# Substitutions in a nanobody against a CARD domain-containing protein

The target was a CARD domain-containing protein from *Capitella teleta*.

Target sequence: MTFGCLGASQSLRLRILQSRGNMPLLSEQRKQILNVKRVELVESIQLHGLWSLLRSRKILTRPDEDRIKLNRTPFEQVCELLDHLEKRTDRDYDAFCECLKEDNQGYLVTDILLHGA

Starting nanobody, numbered sequentially along the chain: EVQLQESGGGLVQAGGSLRLSCAASGRTFSIYAMGWFRQAPGKEREFVAEIILDTGFTYYADSVKGRFTISRDNAKNTVYLQMNSLKPEDTAVYYCAAQDDSGYDFDYWGQGTQVTVSS

All structures and binding outcomes described here were predicted computationally, and none was measured.

## Y59K and Y104H

The first candidate, carrying Y59K and Y104H, scored below the starting design, which remained the reference. In CDR2, Y59 had hydrogen-bonded to target R57 and rested against R91 and A95. In CDR3, Y104 had hydrogen-bonded to target D64 and the T61 backbone while contacting H84 and R88. No reliable complex was predicted, so neither change could be singled out.

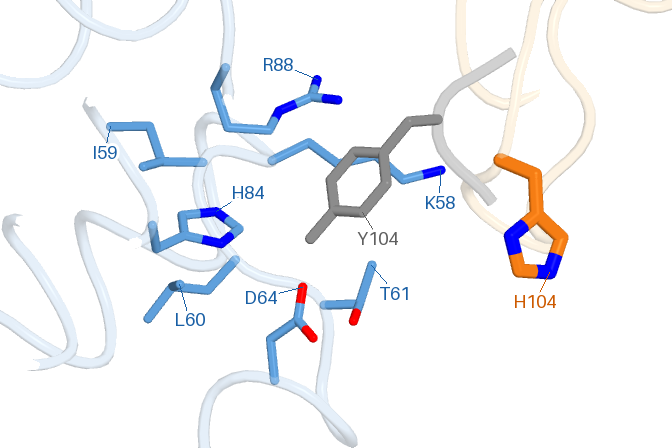
Y104H overlaid on the reference pose, with the old side chain gray, the new one orange and target residues, including T61, D64 and H84, blue. The close-ups each come from a single predicted structure, whose polar contacts are dashed; the description keeps to bonds found in a majority of the models.

## S102T and F106I

Predicted binding was reduced by S102T and F106I, both in CDR3. S102 had made no persistent contact, and F106 had only grazed target R20 and M23. These sparse contacts did not explain why the candidate could not be placed with confidence.

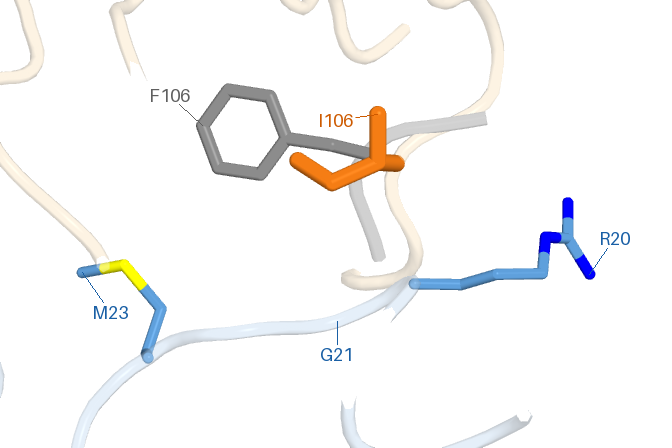
F106I overlaid on the reference pose, near target R20, G21 and M23.

## Y32K and Y59V

Combining Y32K with Y59V gave a predicted loss and an uncertain binding mode. Y32, in CDR1, had lain against target K58, which a second lysine might repel. Valine, meanwhile, could not reproduce the hydrogen bond from Y59 to target R57.

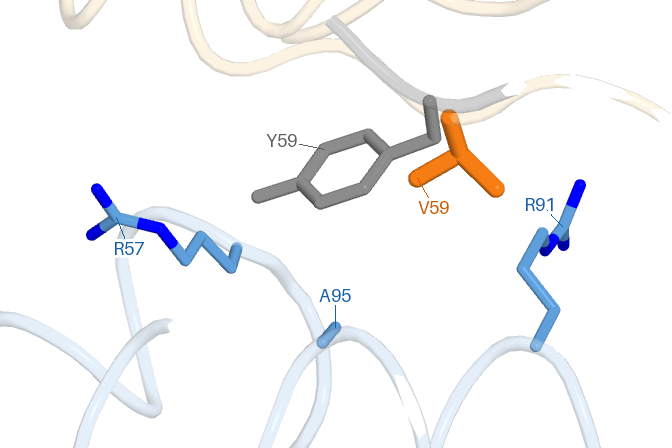
Y59V with target R57, R91 and A95.

## T55R and G103T

The candidate with T55R and G103T was inferior by the score and had no dependable placement. T55, in CDR2, had lightly touched target S56, while the backbone of G103, in CDR3, had hydrogen-bonded to target K58. Arginine may have been unwelcome near this basic stretch, or threonine may have restricted the loop's backbone.

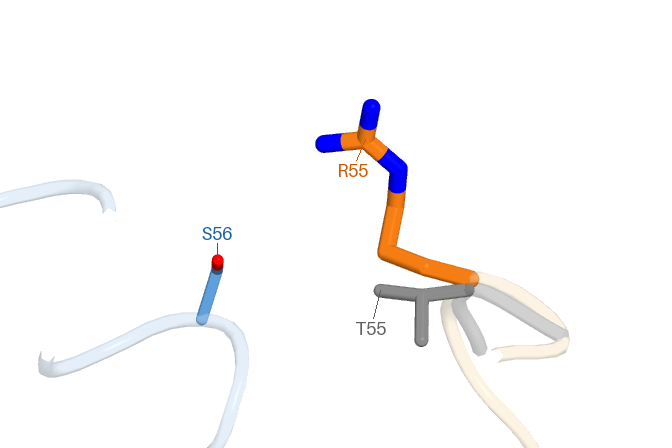
T55R overlaid on the reference pose, beside target S56.

## S102T and G103Q

Together, S102T and G103Q were predicted to be harmful, and the complex was unresolved. A second loss on replacing G103 suggested that glycine suited the backbone bond to target K58, although S102T had also appeared in an earlier loss.

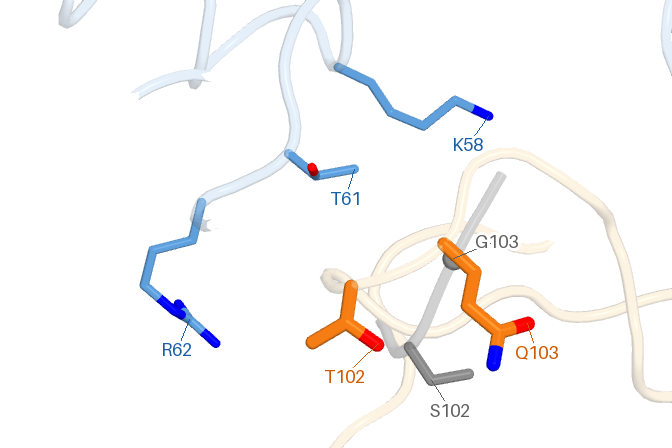
G103Q and S102T with target K58, T61 and R62.

## Y32P and F106Y

With Y32P and F106Y, predicted binding was essentially unchanged, and the reference was retained. Proline kept only a glancing contact with target K58, and Y106 brushed target S19 in place of R20 and M23. Binder I52 and D54, however, gained packing and a salt bridge, respectively, with K58, perhaps compensating for the missing ring.

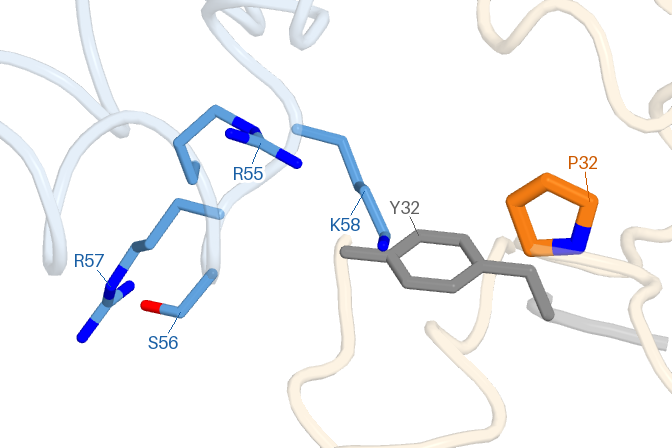
Y32P with target R55, S56, R57 and K58.

## Y32D and F57Y

Y32D and F57Y produced a predicted gain, and this candidate became the reference. D32 preserved the packing against target K58 and added a salt bridge to it. Binder Y57 lay against target R57 as phenylalanine had, and Y104 gained contact with target L60. Charge pairing offered the simplest explanation, though neither change was tested alone.

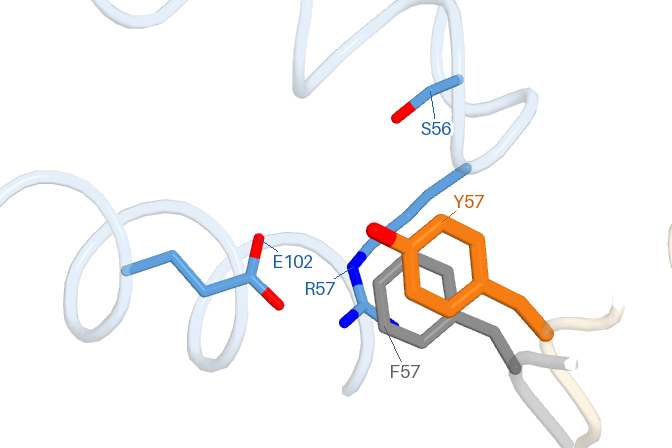
F57Y with target S56, R57 and E102.

## Y59W and D107F

A candidate bearing Y59W and D107F scored below the new reference. Tryptophan retained contact with target R91 but exchanged the R57 hydrogen bond and A95 packing for contact with target M23 and P24. In CDR3, D107 had skimmed target Q18, whereas F107 packed against target R15. The nanobody shifted, gaining hydrogen bonds to target K58 but losing packing on target G21 and M23, possibly to accommodate the larger rings.

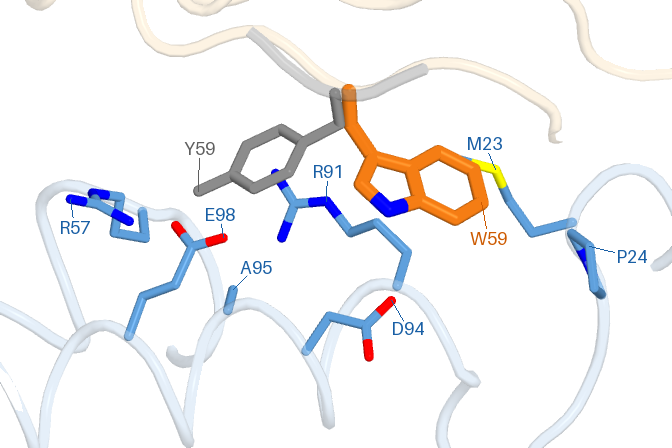
Y59W with target residues including M23, P24, R57 and R91.

## D32P and Y59R

A large predicted loss followed D32P and Y59R, with no trustworthy model of the complex. Proline removed the charge that had paired with target K58, and arginine would have brought positive charge close to target R57 and R91. Both changes plausibly worsened the electrostatic match.

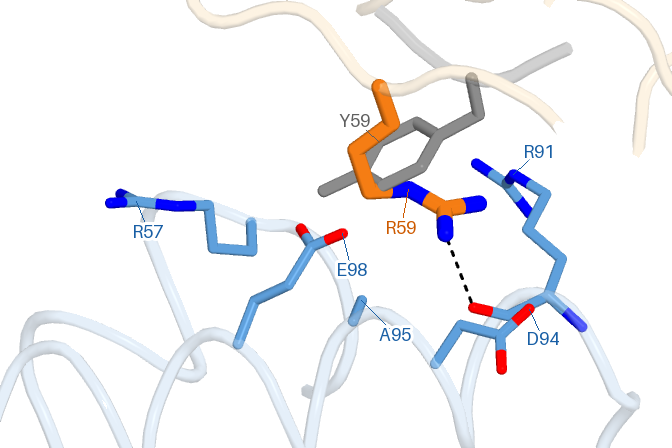
Y59R with target residues including R57, R91 and A95.

## E50K and Y57M

The CDR2 changes E50K and Y57M sharply reduced predicted binding and left the orientation undetermined. E50 had contacted target M23 and formed a salt bridge with target R91, so charge reversal probably turned attraction into repulsion. Losing the aromatic ring beside target R57 may also have contributed.

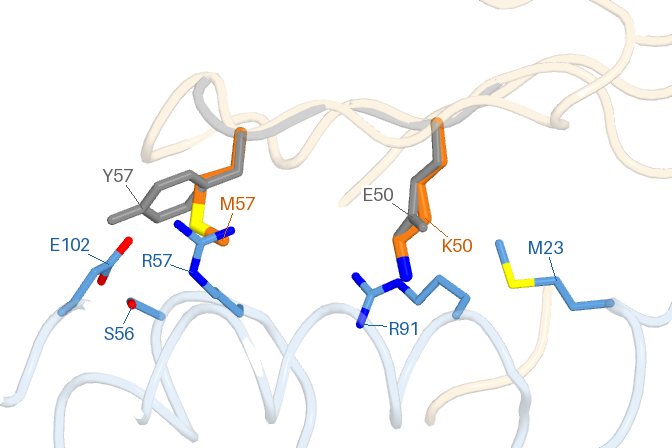
Y57M and E50K overlaid on the reference pose, with target residues including M23, R57 and R91.

## T55Q and D107E

The pairing of T55Q with D107E was superior by the score, and both were carried into the reference. T55 had lacked a stable contact, whereas the longer glutamine packed against target S56. E107 remained peripheral, grazing target R20 instead of Q18. Elsewhere, binder W109 gained packing on R20, and Y104 added a hydrogen bond to the target I59 backbone. Greater reach at either changed position may have helped.

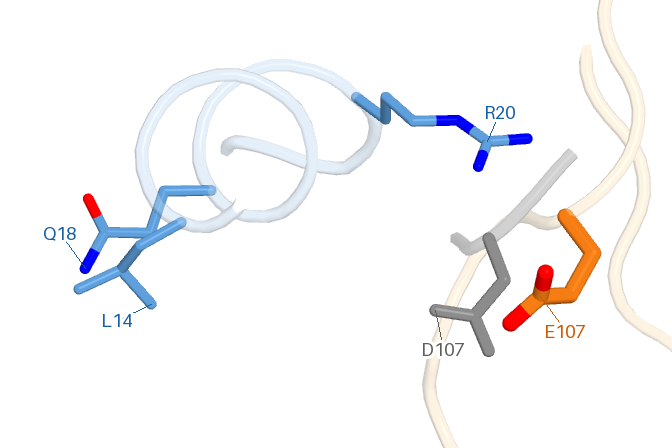
D107E with target L14, Q18 and R20.

## D32G and Y108E

Introducing D32G and Y108E put the candidate far below the reference by the score. Glycine gave up both the packing and the salt bridge with target K58, which also lost contact with binder A33 and Q99. Binder position 108 had no lasting contact before or after. The loosened hold on K58 was therefore the likelier cause, although an indirect effect of E108 remained possible.

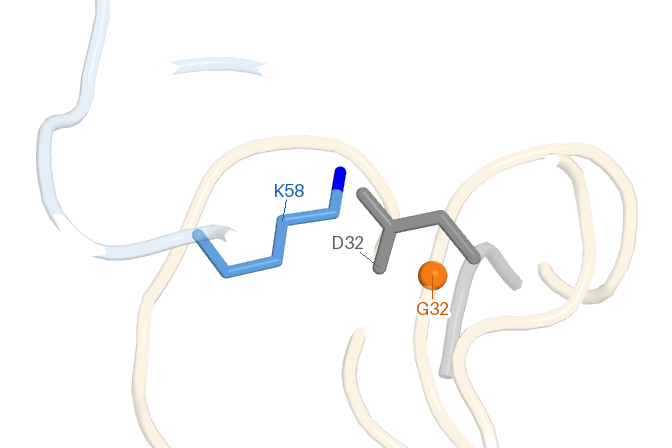
D32G beside target K58.

## D32Y and Y57W

D32Y and Y57W were predicted to be strongly harmful, and no convincing complex emerged. Restoring tyrosine removed the charge facing target K58. Since the starting design had bound in the model with Y32, the bulk of tryptophan, where Y57 had rested on target S56 and R57, may have added to the damage.

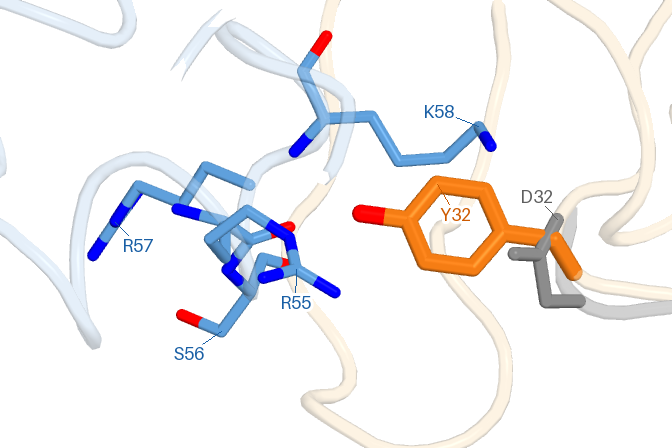
D32Y overlaid on the reference pose, with target R55 through K58.

## I52P and Y59G

Predicted binding fell steeply with I52P and Y59G, and the nanobody could not be positioned reliably. Both original residues had contacted target R57. Glycine left no side chain to cover target R91 and A95, while proline may have distorted CDR2.

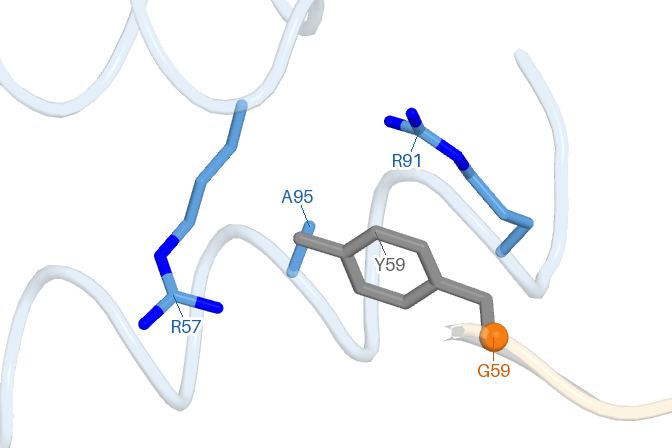
Y59G overlaid on the reference pose, with target R57, R91 and A95.

## Y104M and E107L

The candidate containing Y104M and E107L was far inferior by the score. Methionine still packed against target I59 and T61 and made a backbone hydrogen bond to target R20. It lacked, however, the tyrosine's hydrogen bonds and its packing on target L60, D64, H84 and R88. L107 merely brushed target R15 and S19, and binder W109 lost its contact with R20. A flexible, nonpolar chain appeared to be a poor substitute for a hydroxyl-bearing ring.

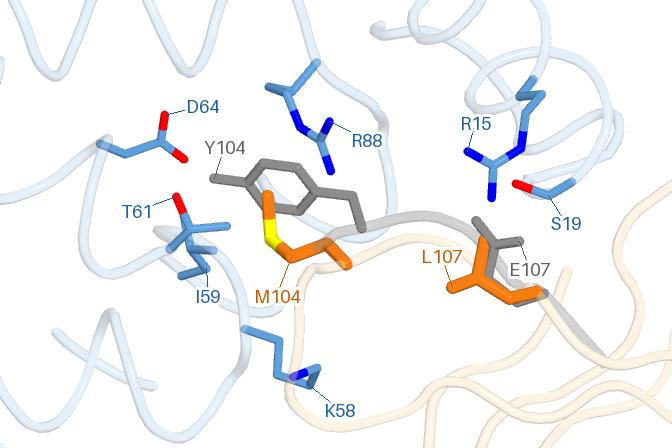
Y104M and E107L with target residues including R15, S19, I59, T61 and D64.

## Y57D and Y104F

Y57D with Y104F caused a large predicted loss and an ill-defined complex. Phenylalanine kept the ring but lacked the hydroxyl for hydrogen bonding to target D64 and the nearby backbone. The hydroxyl's importance could only be inferred, because Y57D also removed the ring lying on target S56 and R57.

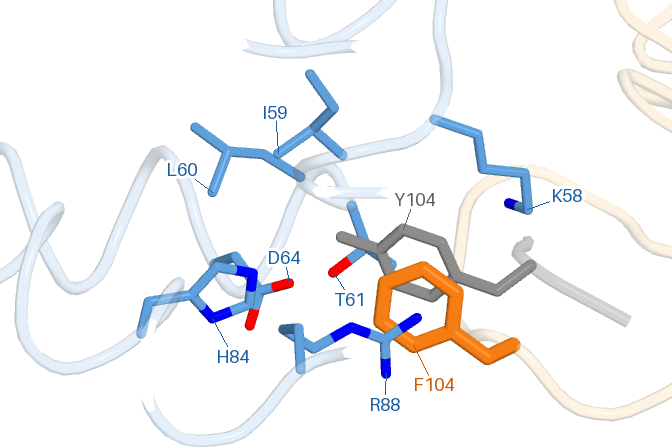
Y104F with target residues including I59, T61, D64 and H84.

## Y59E and Y104D

With Y59E and Y104D, the candidate scored far below the reference and had no credible placement. Two well-packed rings were removed, and aspartate would have faced the like charge of target D64. Any attraction between the glutamate and target R57 or R91 was apparently insufficient to compensate.

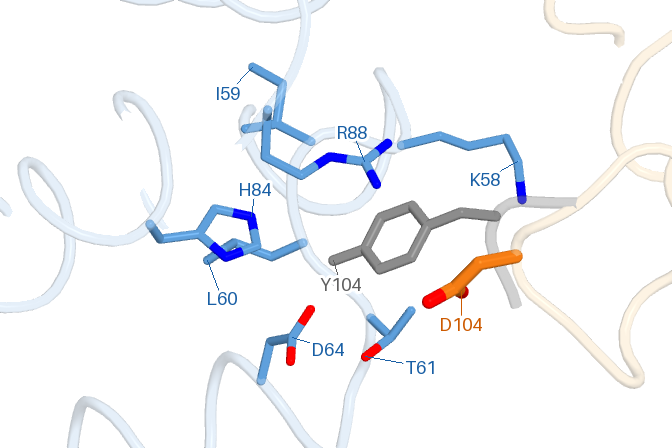
Y104D overlaid on the reference pose, with target residues including T61, D64, H84 and R88.

## I52S and F106I

I52S and F106I greatly reduced predicted binding, leaving the arrangement of the chains uncertain. Serine offered less nonpolar surface where I52 had met target R57. F106 had touched target R20 and M23 only marginally, but this second loss involving F106I hinted that its ring might support CDR3.

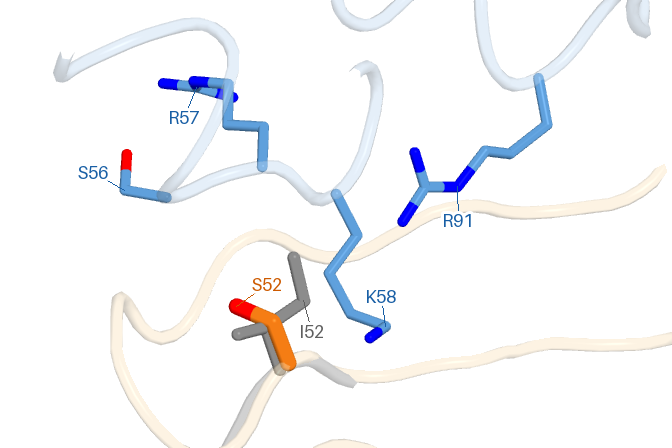
I52S overlaid on the reference pose, with target S56, R57, K58 and R91.

## Q55S and D100H

Predicted binding was improved by Q55S and D100H, and both were kept. Serine maintained the packing on target S56 and added a hydrogen bond to its backbone. In CDR3, D100 had only grazed target K58, whereas H100 formed a backbone hydrogen bond to it. Framework F37 gained contact with target N22, while binder A33, F47 and I52 lost packing on target K58, P24 and R57, respectively. The new hydrogen bonds may have outweighed these losses, but the two changes were not separated.

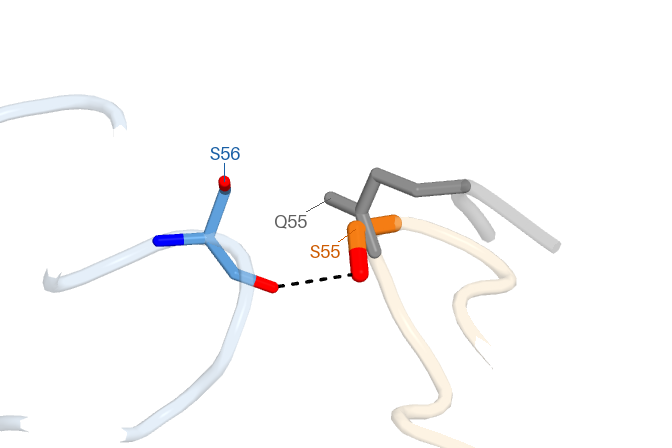
Q55S beside target S56.

## The resulting design and the target's preferences

This last candidate was the best overall and scored far above the starting design, with a confidently predicted interface. It carried Y32D, T55S, F57Y, D100H and D107E.

Final sequence: EVQLQESGGGLVQAGGSLRLSCAASGRTFSIDAMGWFRQAPGKEREFVAEIILDSGYTYYADSVKGRFTISRDNAKNTVYLQMNSLKPEDTAVYYCAAQHDSGYDFEYWGQGTQVTVSS

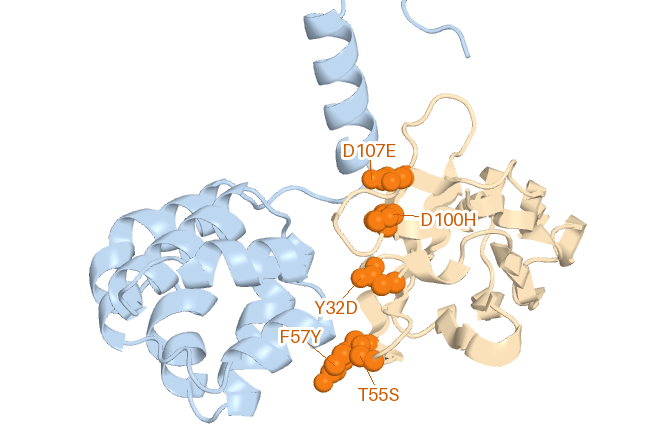
The final complex, with the target pale blue, the binder pale orange and side chains differing from the start shown as orange spheres.

Because changes came in pairs, preferences at single positions remained inferences. The predictions favored acidic partners for two basic target residues, with binder D32 facing K58 and binder E50 facing R91. Target K58 was further held by hydrogen bonds from binder Q99 and the backbones of H100 and G103.

Tyrosines were favored at three binder positions: Y57 against target S56 and R57, Y59 against target R91 and A95, and Y104 among target L60, T61, D64, H84 and R88, where it combined packing with hydrogen bonding. A small polar serine at binder position 55 suited the target S56 backbone, while binder F37, F47 and F106 supplied aromatic surface against target N22 and M23. Binder position 107 stayed acidic in every reference.

The predictions argued against placing positive charge at binder positions 32, 50, 55 or 59, giving up D32, replacing G103, shrinking I52 or F106, or exchanging the three tyrosines, even for acidic or other aromatic residues. They favored keeping this aromatic core and adding well-placed polar contacts around it.